An isoleucine on a helix of the target, an HTH cro/C1-type domain-containing protein, stood out as a nonpolar spot in a site rich in charged side chains. The starting design, a 94-residue minibinder, lay against this site with its third helix and a nearby loop. All structures were modeled, and all effects on binding are estimates that no experiment has tested.

Target sequence: MSKELKIIKAKIKTRLIELDMTQSELAKQVFVAPSVISELLKYGKGSDYVKEKVVDILGIENPWINH

Starting binder sequence: SERMRRENYGLLMAIRNKAVARYGKARADKLAENVDLEEEGSADDHELNAFLFLVSMNHHGIDIKEFVASLDITPEQRAKGEELVEEAKAAAAQ

The two are predicted to dock like this:
């Protein structure tokens, strides 16, 4: 796992904990299958649309666009 | 390394097992809701999940410094656990 992906995964999962939200619940709010969210977090693969919706729902700065 | 992977998983499971012993399985499972407890994974995966478990415990009002001090773990695992306690507390301050 790349260092950048580890940091992104940590930020997203920490925010899920703070919100008492599961990855499955996040997937529902983005209107995608749970596997789409799990693949995003495991491999860093996903559309810009999914990434933008995730950061909007979680209320975090977009970690993929930093710099 | 394979040794680091096993050490980090051992720490993760020590946290989980102590949480079960102290709080019961249902509460420990809730605290670990966003934590991946599978043994398959890298040393970095296990370290991240130990960190997330401590973040969750801290968020729910558990004294994680005392919690980690109570673990029956190796000196290497203790050093890592103490590092993760400070990182989990720093995460809450943001």
């Amino acid at each position: 796992m790349s260092k950048e992906l580890k940091i992104i995964k940590a930020k997203i999962k920490t925010r899920l904990i703070e919100l008492d939200m599961t990855q499955s619940e996040l997937a529902k709010q983005v209107f995608v299958a749970p596997s789409v969210i799990s693949e995003l977090l495991k491999y860093g693969k996903g559309s810009d649309y999914v990434k933008e919706k995730v950061v909007d729902i979680l209320g975090i700065e977009n970690p993929w666009i930093n710099h | 390394s394979e040794r680091m992977r096993r050490e980090n998983y051992g720490l993760l499971m020590a946290i989980r097992n102590k949480a079960v012993a102290r709080y019961g399985k249902a509460r420990a499972d809730k605290l670990a809701e966003n934590v991946d407890l599978e043994e398959e994974g890298s040393a970095d995966d296990h370290e991240l999940n130990a960190f997330l478990f401590l973040v969750s415990m801290n968020h729910h009002g558990i004294d994680i410094k005392e919690f980690v001090a109570s673990l029956d773990i190796t000196p290497e695992q203790r050093a890592k656990g103490e590092e993760l306690v400070e990182e989990a507390k720093a995460a809450a301050a943001q």

That isoleucine, the target's Ile17, was met by the binder's Asn34, Leu52, Val55 and Ser56. Toward one end of the site, the binder's Leu48 rested on the target's Lys9 and Ala10, and its Asp44 and Glu47 paired with Lys6. Toward the other, its His59 touched Glu18 and its Glu33 touched Thr22. Each step swapped binder residues in the running best, initially the starting design.

The first step was Leu52Lys/His59Gln, both in the third helix. Leu52 had packed against the target's Lys13 and Ile17, and His59 against Glu18. Following these swaps, the binder was predicted to bind far less tightly. No reliable bound arrangement emerged. A charge beside Ile17 may have been unwelcome, though the two swaps could not be judged separately.

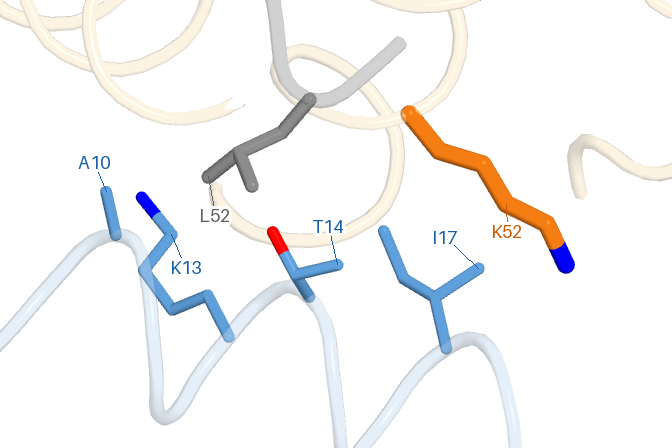
Leu52Lys beside the target's Ala10, Lys13, Thr14 and Ile17, with the old side chain gray, the new one orange and target residues blue. These views use one predicted model apiece and draw its polar contacts as dashes; the text goes by what most predictions agree on, which may be fewer bonds.

Next came Asn34Phe/Leu48Gln. Asn34, in the loop, had touched the target's Ile17 and hydrogen-bonded to the backbone of Met21, while Leu48 had covered Lys9 and Ala10. Here the pair lowered predicted binding sharply, leaving the binder's placement uncertain. Phenylalanine has no side-chain group for that hydrogen bond, and glutamine made a nonpolar contact polar, so either could have been responsible.

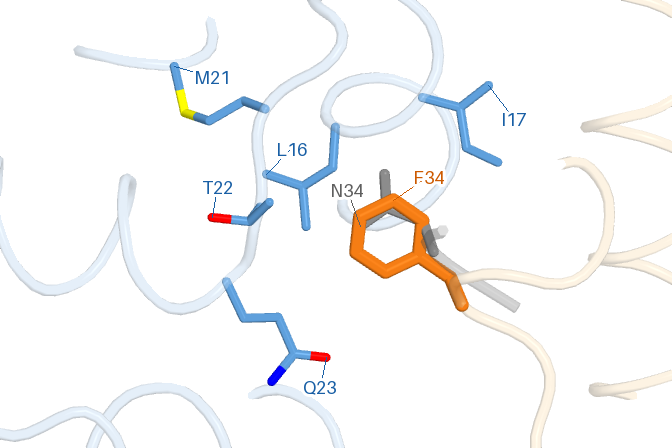
Asn34Phe with the target's Leu16, Ile17, Met21, Thr22 and Gln23.

Glu47Arg/Phe51Asn replaced a glutamate salt-bridged to the target's Lys6 and a phenylalanine that grazed Thr14. One would expect this variant to bind more weakly than the running best. Neither new residue held a lasting contact with the target. Reversing a charge next to Lys6 was a plausible cause, although losing the aromatic ring may also have mattered.

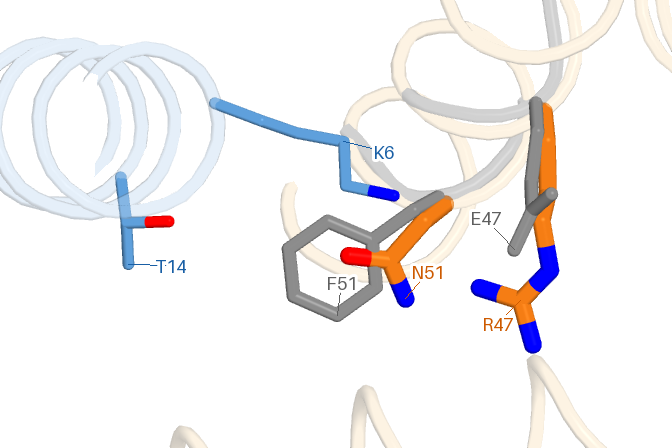
Glu47Arg/Phe51Asn with the target's Lys6 and Thr14.

Leu52Gln changed only the leucine lying on the target's Lys13 and Ile17. Following this swap, predicted binding was much weaker, and the complex could not be modeled with confidence. Glutamine is near leucine in size, which suggested that polarity was the trouble: both isoleucine and the carbon stem of lysine offer nonpolar surface.

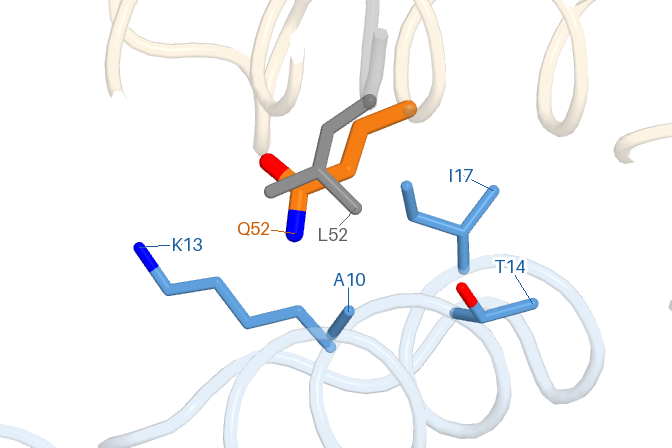
Leu52Gln with the target's Ala10, Lys13, Thr14 and Ile17.

Asn34Phe/His59Gln combined changes to the loop residue that met the target's Ile17 and Met21 and the histidine on Glu18. Here computed binding fell steeply, with no well-defined complex. Both leucines were still present, so they were apparently insufficient without these flanking contacts, though which flank mattered more was unresolved.

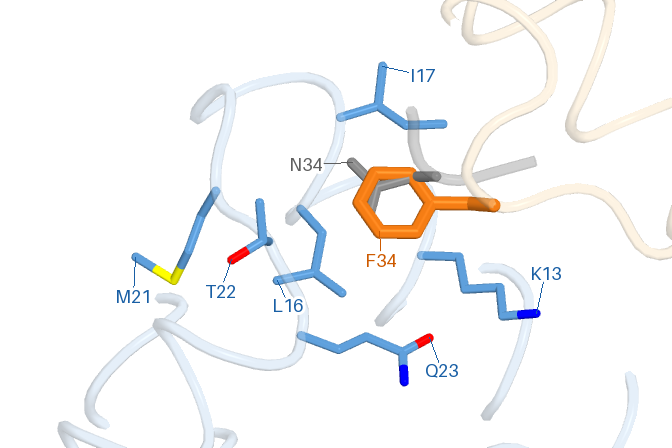
Asn34Phe with the target's Lys13, Leu16, Ile17, Met21, Thr22 and Gln23.

Leu48Asp/Leu52Ala replaced both leucines, which together had spanned the target's Lys9, Ala10, Lys13 and Ile17. One would expect the variant to bind far more weakly. It found no dependable position on the target. Aspartate might seem to suit nearby lysines, but the pair removed much of the helix's nonpolar surface, probably more than any charge attraction could repay.

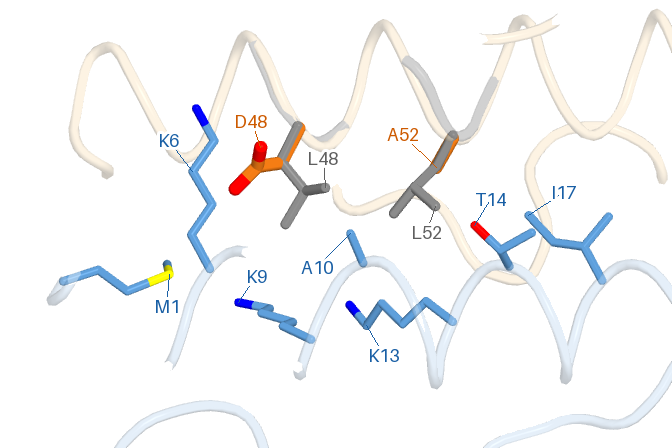
Leu48Asp/Leu52Ala, laid onto the earlier design's pose, with the target's Lys6, Lys9, Ala10, Lys13 and Ile17.

Leu48Gly removed the side chain resting on the target's Lys9 and Ala10. Following it, the binder was predicted to hold much less tightly, and its docking became unclear. Glycine offers almost nothing to pack with and tends to destabilize helices, and either effect could explain the loss.

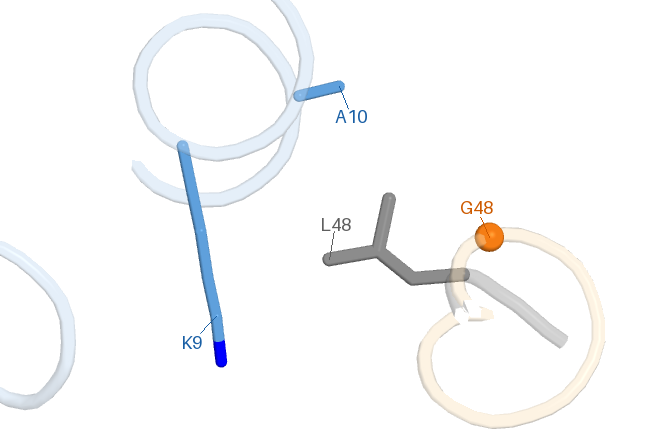
Leu48Gly with the target's Lys9 and Ala10.

Leu52Phe/Val55Ser altered two residues that packed on the target's Ile17, the leucine also touching Lys13. Here the swaps greatly reduced predicted binding, and no trustworthy complex formed in the model. The ring may have been too bulky, or serine too small and polar to cover Ile17.

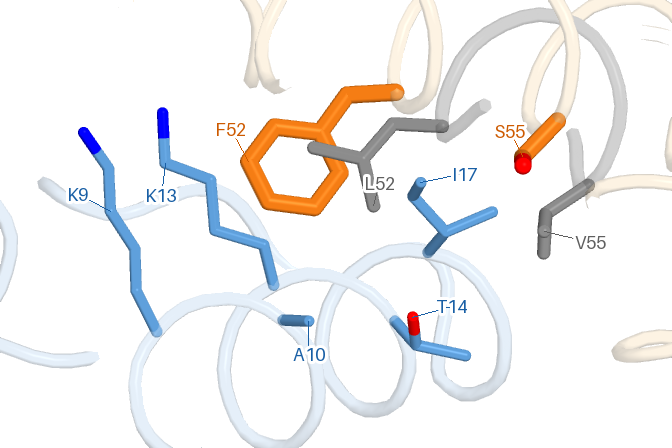
Leu52Phe/Val55Ser with the target's Lys9, Ala10, Lys13, Thr14 and Ile17.

Asp44Glu/Leu52Gln lengthened the acid paired with the target's Lys6 and again put glutamine where leucine met Lys13 and Ile17. One would expect far weaker binding than with the running best. The bound geometry was unresolved. Leu52Gln had done as much alone, so this said little about Asp44Glu beyond its offering no rescue.

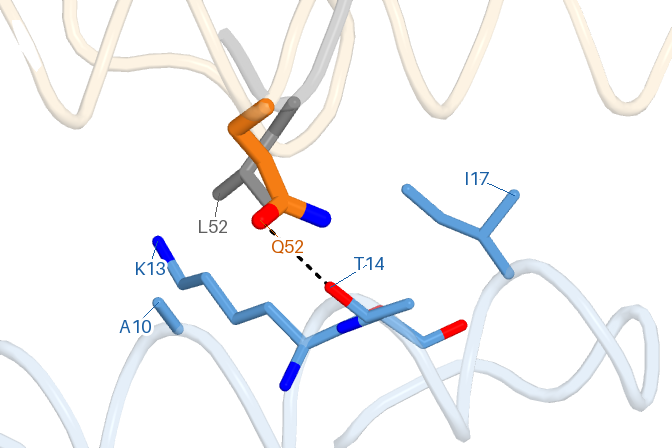
Leu52Gln with the target's Ala10, Lys13, Thr14 and Ile17.

Leu48Val/Leu52Ala shortened the leucine on the target's Lys9 and Ala10 and the one on Lys13 and Ile17. Following these swaps, the binder was predicted to bind about as tightly as the running best, which stayed in place. Val48 packed on the target's Lys6, Lys9 and Lys13, and Ala52 on Lys13. The binder's Asp44 reached Met1 and its Asn34 backbone hydrogen-bonded to Lys13, while its Glu33 came near the like-charged Asp20. Smaller nonpolar residues seemed to permit a slightly different seating, with gains offsetting losses.

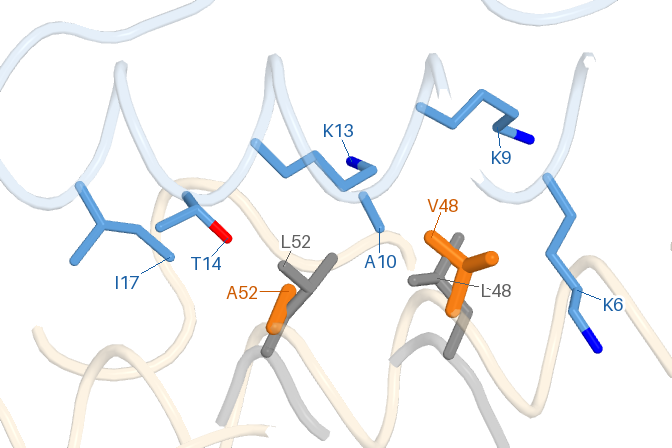
Leu48Val/Leu52Ala with the target's Lys6, Lys9, Ala10, Lys13, Thr14 and Ile17.

Asp45Glu/Glu87Ala changed a third-helix aspartate that brushed the target's Met1 and Lys9, and a fifth-helix glutamate with no persistent target contact. Here the pair raised predicted binding greatly and became the running best. Glu45 packed on Met1, while Ala87 stayed out of contact. The binder's Asp44 also packed against Lys6, and its His60 hydrogen-bonded to Asp20. Glutamate's longer reach may have helped, and both new residues favor helices more than those they replaced, but neither swap was tested alone.

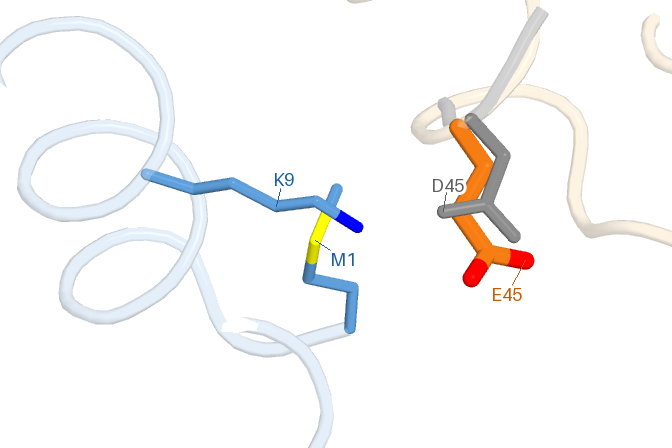
Asp45Glu with the target's Met1 and Lys9.

On that design came Asp44Phe/His59Asn. Asp44 had packed and salt-bridged with the target's Lys6, and His59 now lay on Ile17 and Glu18, hydrogen-bonding to the latter's backbone. One would expect this variant to bind much more weakly. The model could not place it convincingly, perhaps because contacts at both ends of the interface were disturbed together.

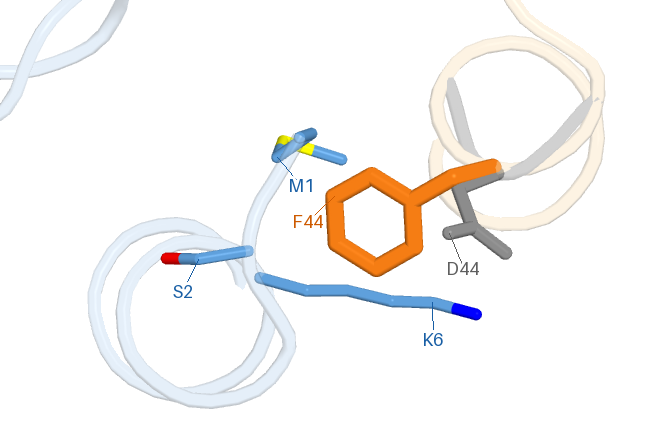
Asp44Phe, laid onto the earlier design's pose, with the target's Met1, Ser2 and Lys6.

Leu52Glu put an acid in place of the leucine against the target's Lys13 and Ile17. Following it, predicted binding was far weaker, with no settled arrangement. A salt bridge to Lys13 was conceivable, but this position apparently faced the lysine's nonpolar stem and Ile17, where burying a charge would be costly.

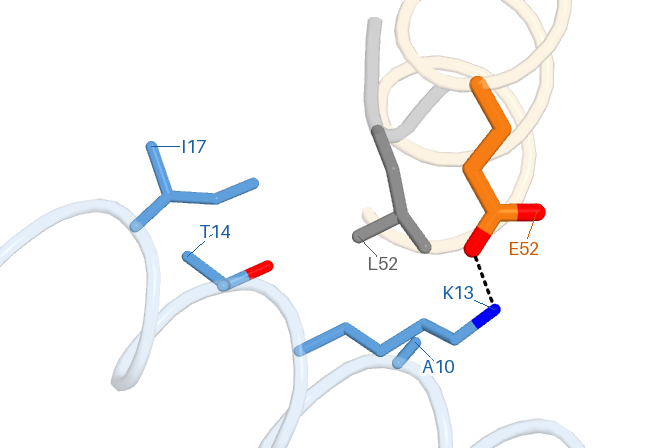
Leu52Glu with the target's Ala10, Lys13, Thr14 and Ile17.

Glu33Lys/Leu48Phe changed the loop residue on the target's Thr22 and the leucine on Lys9 and Ala10. Here computed binding dropped heavily, and the complex was poorly defined. Phenylalanine may have crowded the target helix, though adding positive charge against a lysine-rich partner could also have hurt.

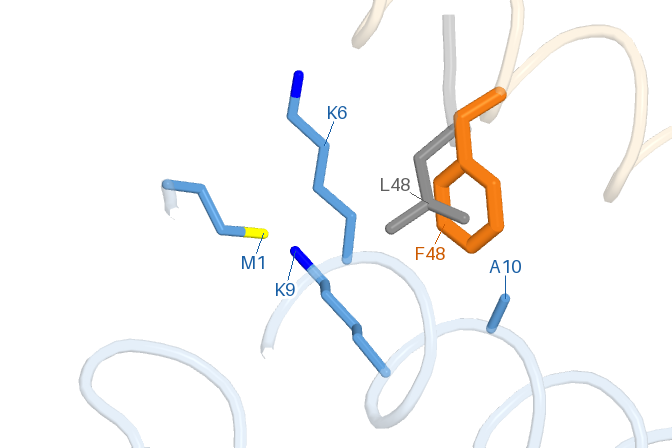
Leu48Phe with the target's Met1, Lys6, Lys9 and Ala10.

Glu47Asp/Leu52Ala shortened the acid bridging to the target's Lys6 and the leucine on Lys13 and Ile17. One would expect much weaker binding than with the running best. Asp47 kept the salt bridge and packed on Lys6, but Ala52 only skimmed Lys13 and Ile17. The binder lost Asp44's packing on Lys6, Glu45's on Met1 and His59's hydrogen bond to Glu18. As with Leu48Val/Leu52Ala, Asp44 reached Met1, the Asn34 backbone bonded to Lys13, and Glu33 approached Asp20. Alanine's acceptability therefore seemed to depend on its surroundings, possibly on valine at binder position 48.

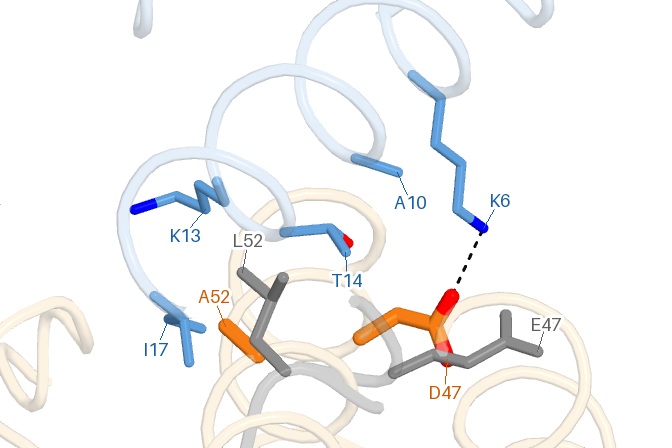
Glu47Asp/Leu52Ala with the target's Lys6, Ala10, Lys13, Thr14 and Ile17.

Leu48Tyr/Leu52Val enlarged the residue on the target's Lys9 and Ala10 and trimmed the one on Lys13 and Ile17. Following these swaps, the binder was predicted to bind far less tightly, and no credible complex appeared. Tyrosine may have been too large, as suspected for phenylalanine, while valine may have fallen short of Ile17.

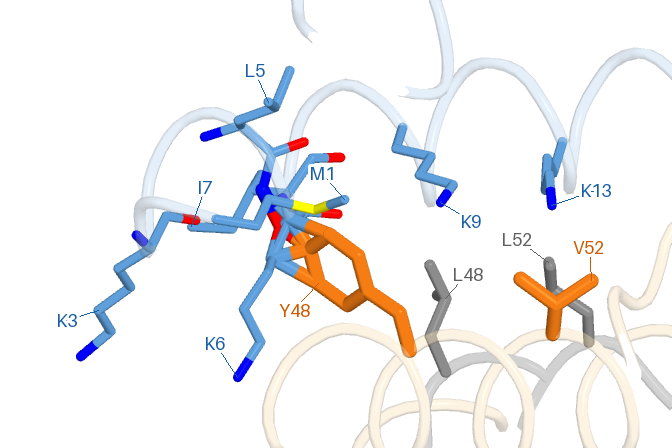
Leu48Tyr/Leu52Val with the target's Met1, Lys3, Leu5, Lys6, Ile7, Lys9 and Lys13.

Asp44Asn/Val55Ala neutralized an acid paired with the target's Lys6 and shrank a valine packed on Ile17. Here the swaps lowered predicted binding. Asn44 still packed on Lys6 and hydrogen-bonded to the Met1 backbone, but the salt bridge was gone, and Ala55 hardly reached Ile17. The binder's Asn34 also left Ile17, and His59 lost its bond to Glu18. Weaker charge pairing and thinner cover on Ile17 were both likely contributors.

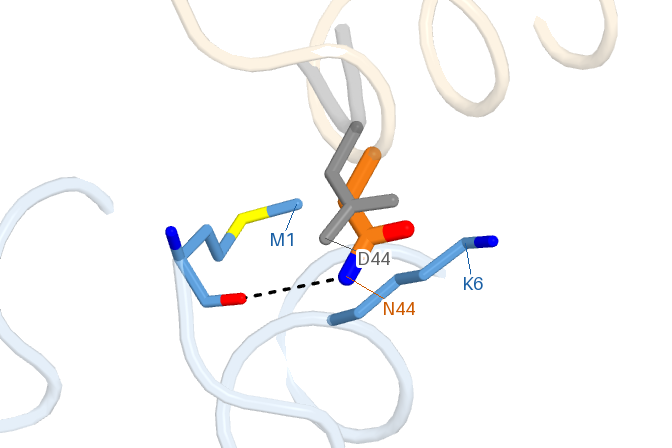
Asp44Asn with the target's Met1 and Lys6.

Asn34Gln added a carbon to the loop residue that touched the target's Ile17 and hydrogen-bonded to the Met21 backbone. One would expect this variant to bind more tightly, and it became the running best. Gln34 kept the Met21 bond, added one to Gln23, and packed on Lys13, Leu16 and Ile17, while its own backbone bonded to Lys13. The binder's Leu48 also gained contact with Lys6. The extra length probably let the amide reach further while its stem covered nonpolar surface.

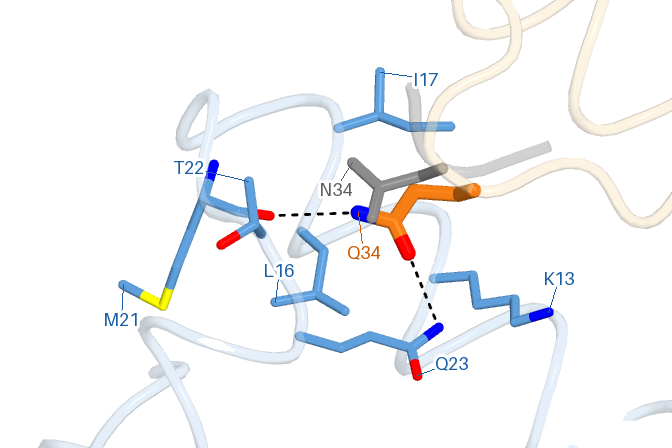
Asn34Gln with the target's Lys13, Leu16, Ile17, Met21, Thr22 and Gln23.

Asp36Glu lengthened a loop acid that had only grazed the target's Lys42. Following it, the binder was predicted to bind about as tightly as the running best, and the swap was not kept. Glu36 formed salt bridges with the target's Lys9 and Lys13. These contacts did not explain the unchanged result, though exposed ion pairs often add little because water competes for both partners.

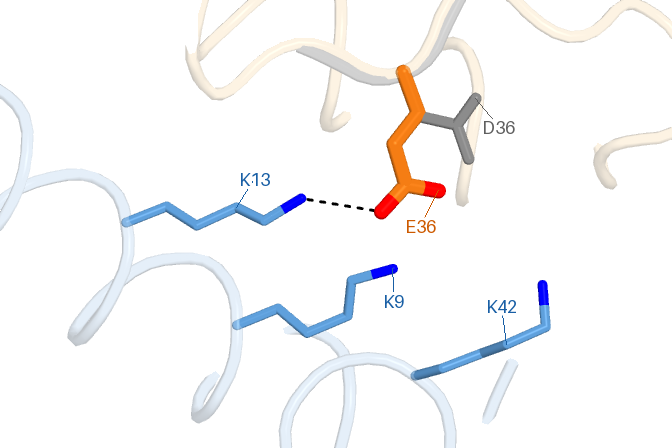
Asp36Glu with the target's Lys9, Lys13 and Lys42.

The best design overall carried Asn34Gln/Asp45Glu/Glu87Ala. It was predicted to bind far more tightly than the starting design, through a confidently modeled interface.

Final binder sequence: SERMRRENYGLLMAIRNKAVARYGKARADKLAEQVDLEEEGSADEHELNAFLFLVSMNHHGIDIKEFVASLDITPEQRAKGEELVEAAKAAAAQ

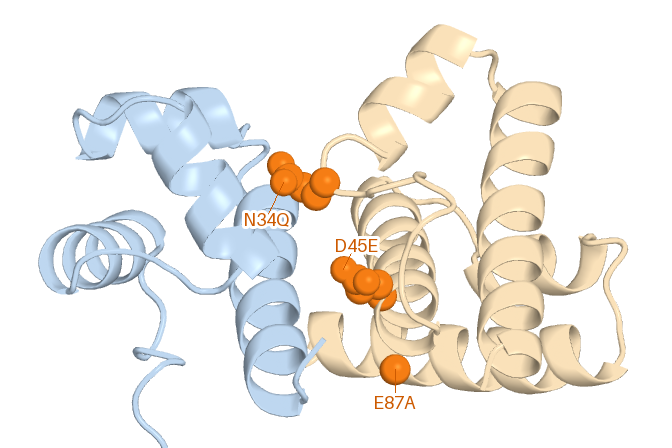
The whole final complex, with the target pale blue, the binder pale orange and side chains that differ from the start as orange spheres.

For this target, the predictions favored nonpolar cover along the helix from Lys9 to Ile17. Leucines at binder positions 48 and 52 supplied it, with Val55, Ser56 and His59 also meeting Ile17. Valine at 48 with alanine at 52 was a tolerated alternative on the starting design. In the loop, the clearest single gain was glutamine at 34, which joined packing on the target's Leu16 and Ile17 to hydrogen bonds with Met21 and Gln23. Acids at binder positions 44 and 47 suited Lys6, and His60 met Asp20 at the opposite end. Glu45, against the target's Met1, was favored together with Ala87.

The predictions argued against polar or charged residues at binder position 52, even an acid beside the target's Lys13, and against glycine at 48. Variants with aromatic rings at 34, 44, 48 or 52, smaller residues at 55, replacements for His59, or a lost acid near Lys6 also fared poorly, though each carried a second swap that may have shared the blame. An acid reaching the target's Lys9 and Lys13 from position 36 was acceptable but brought no predicted gain.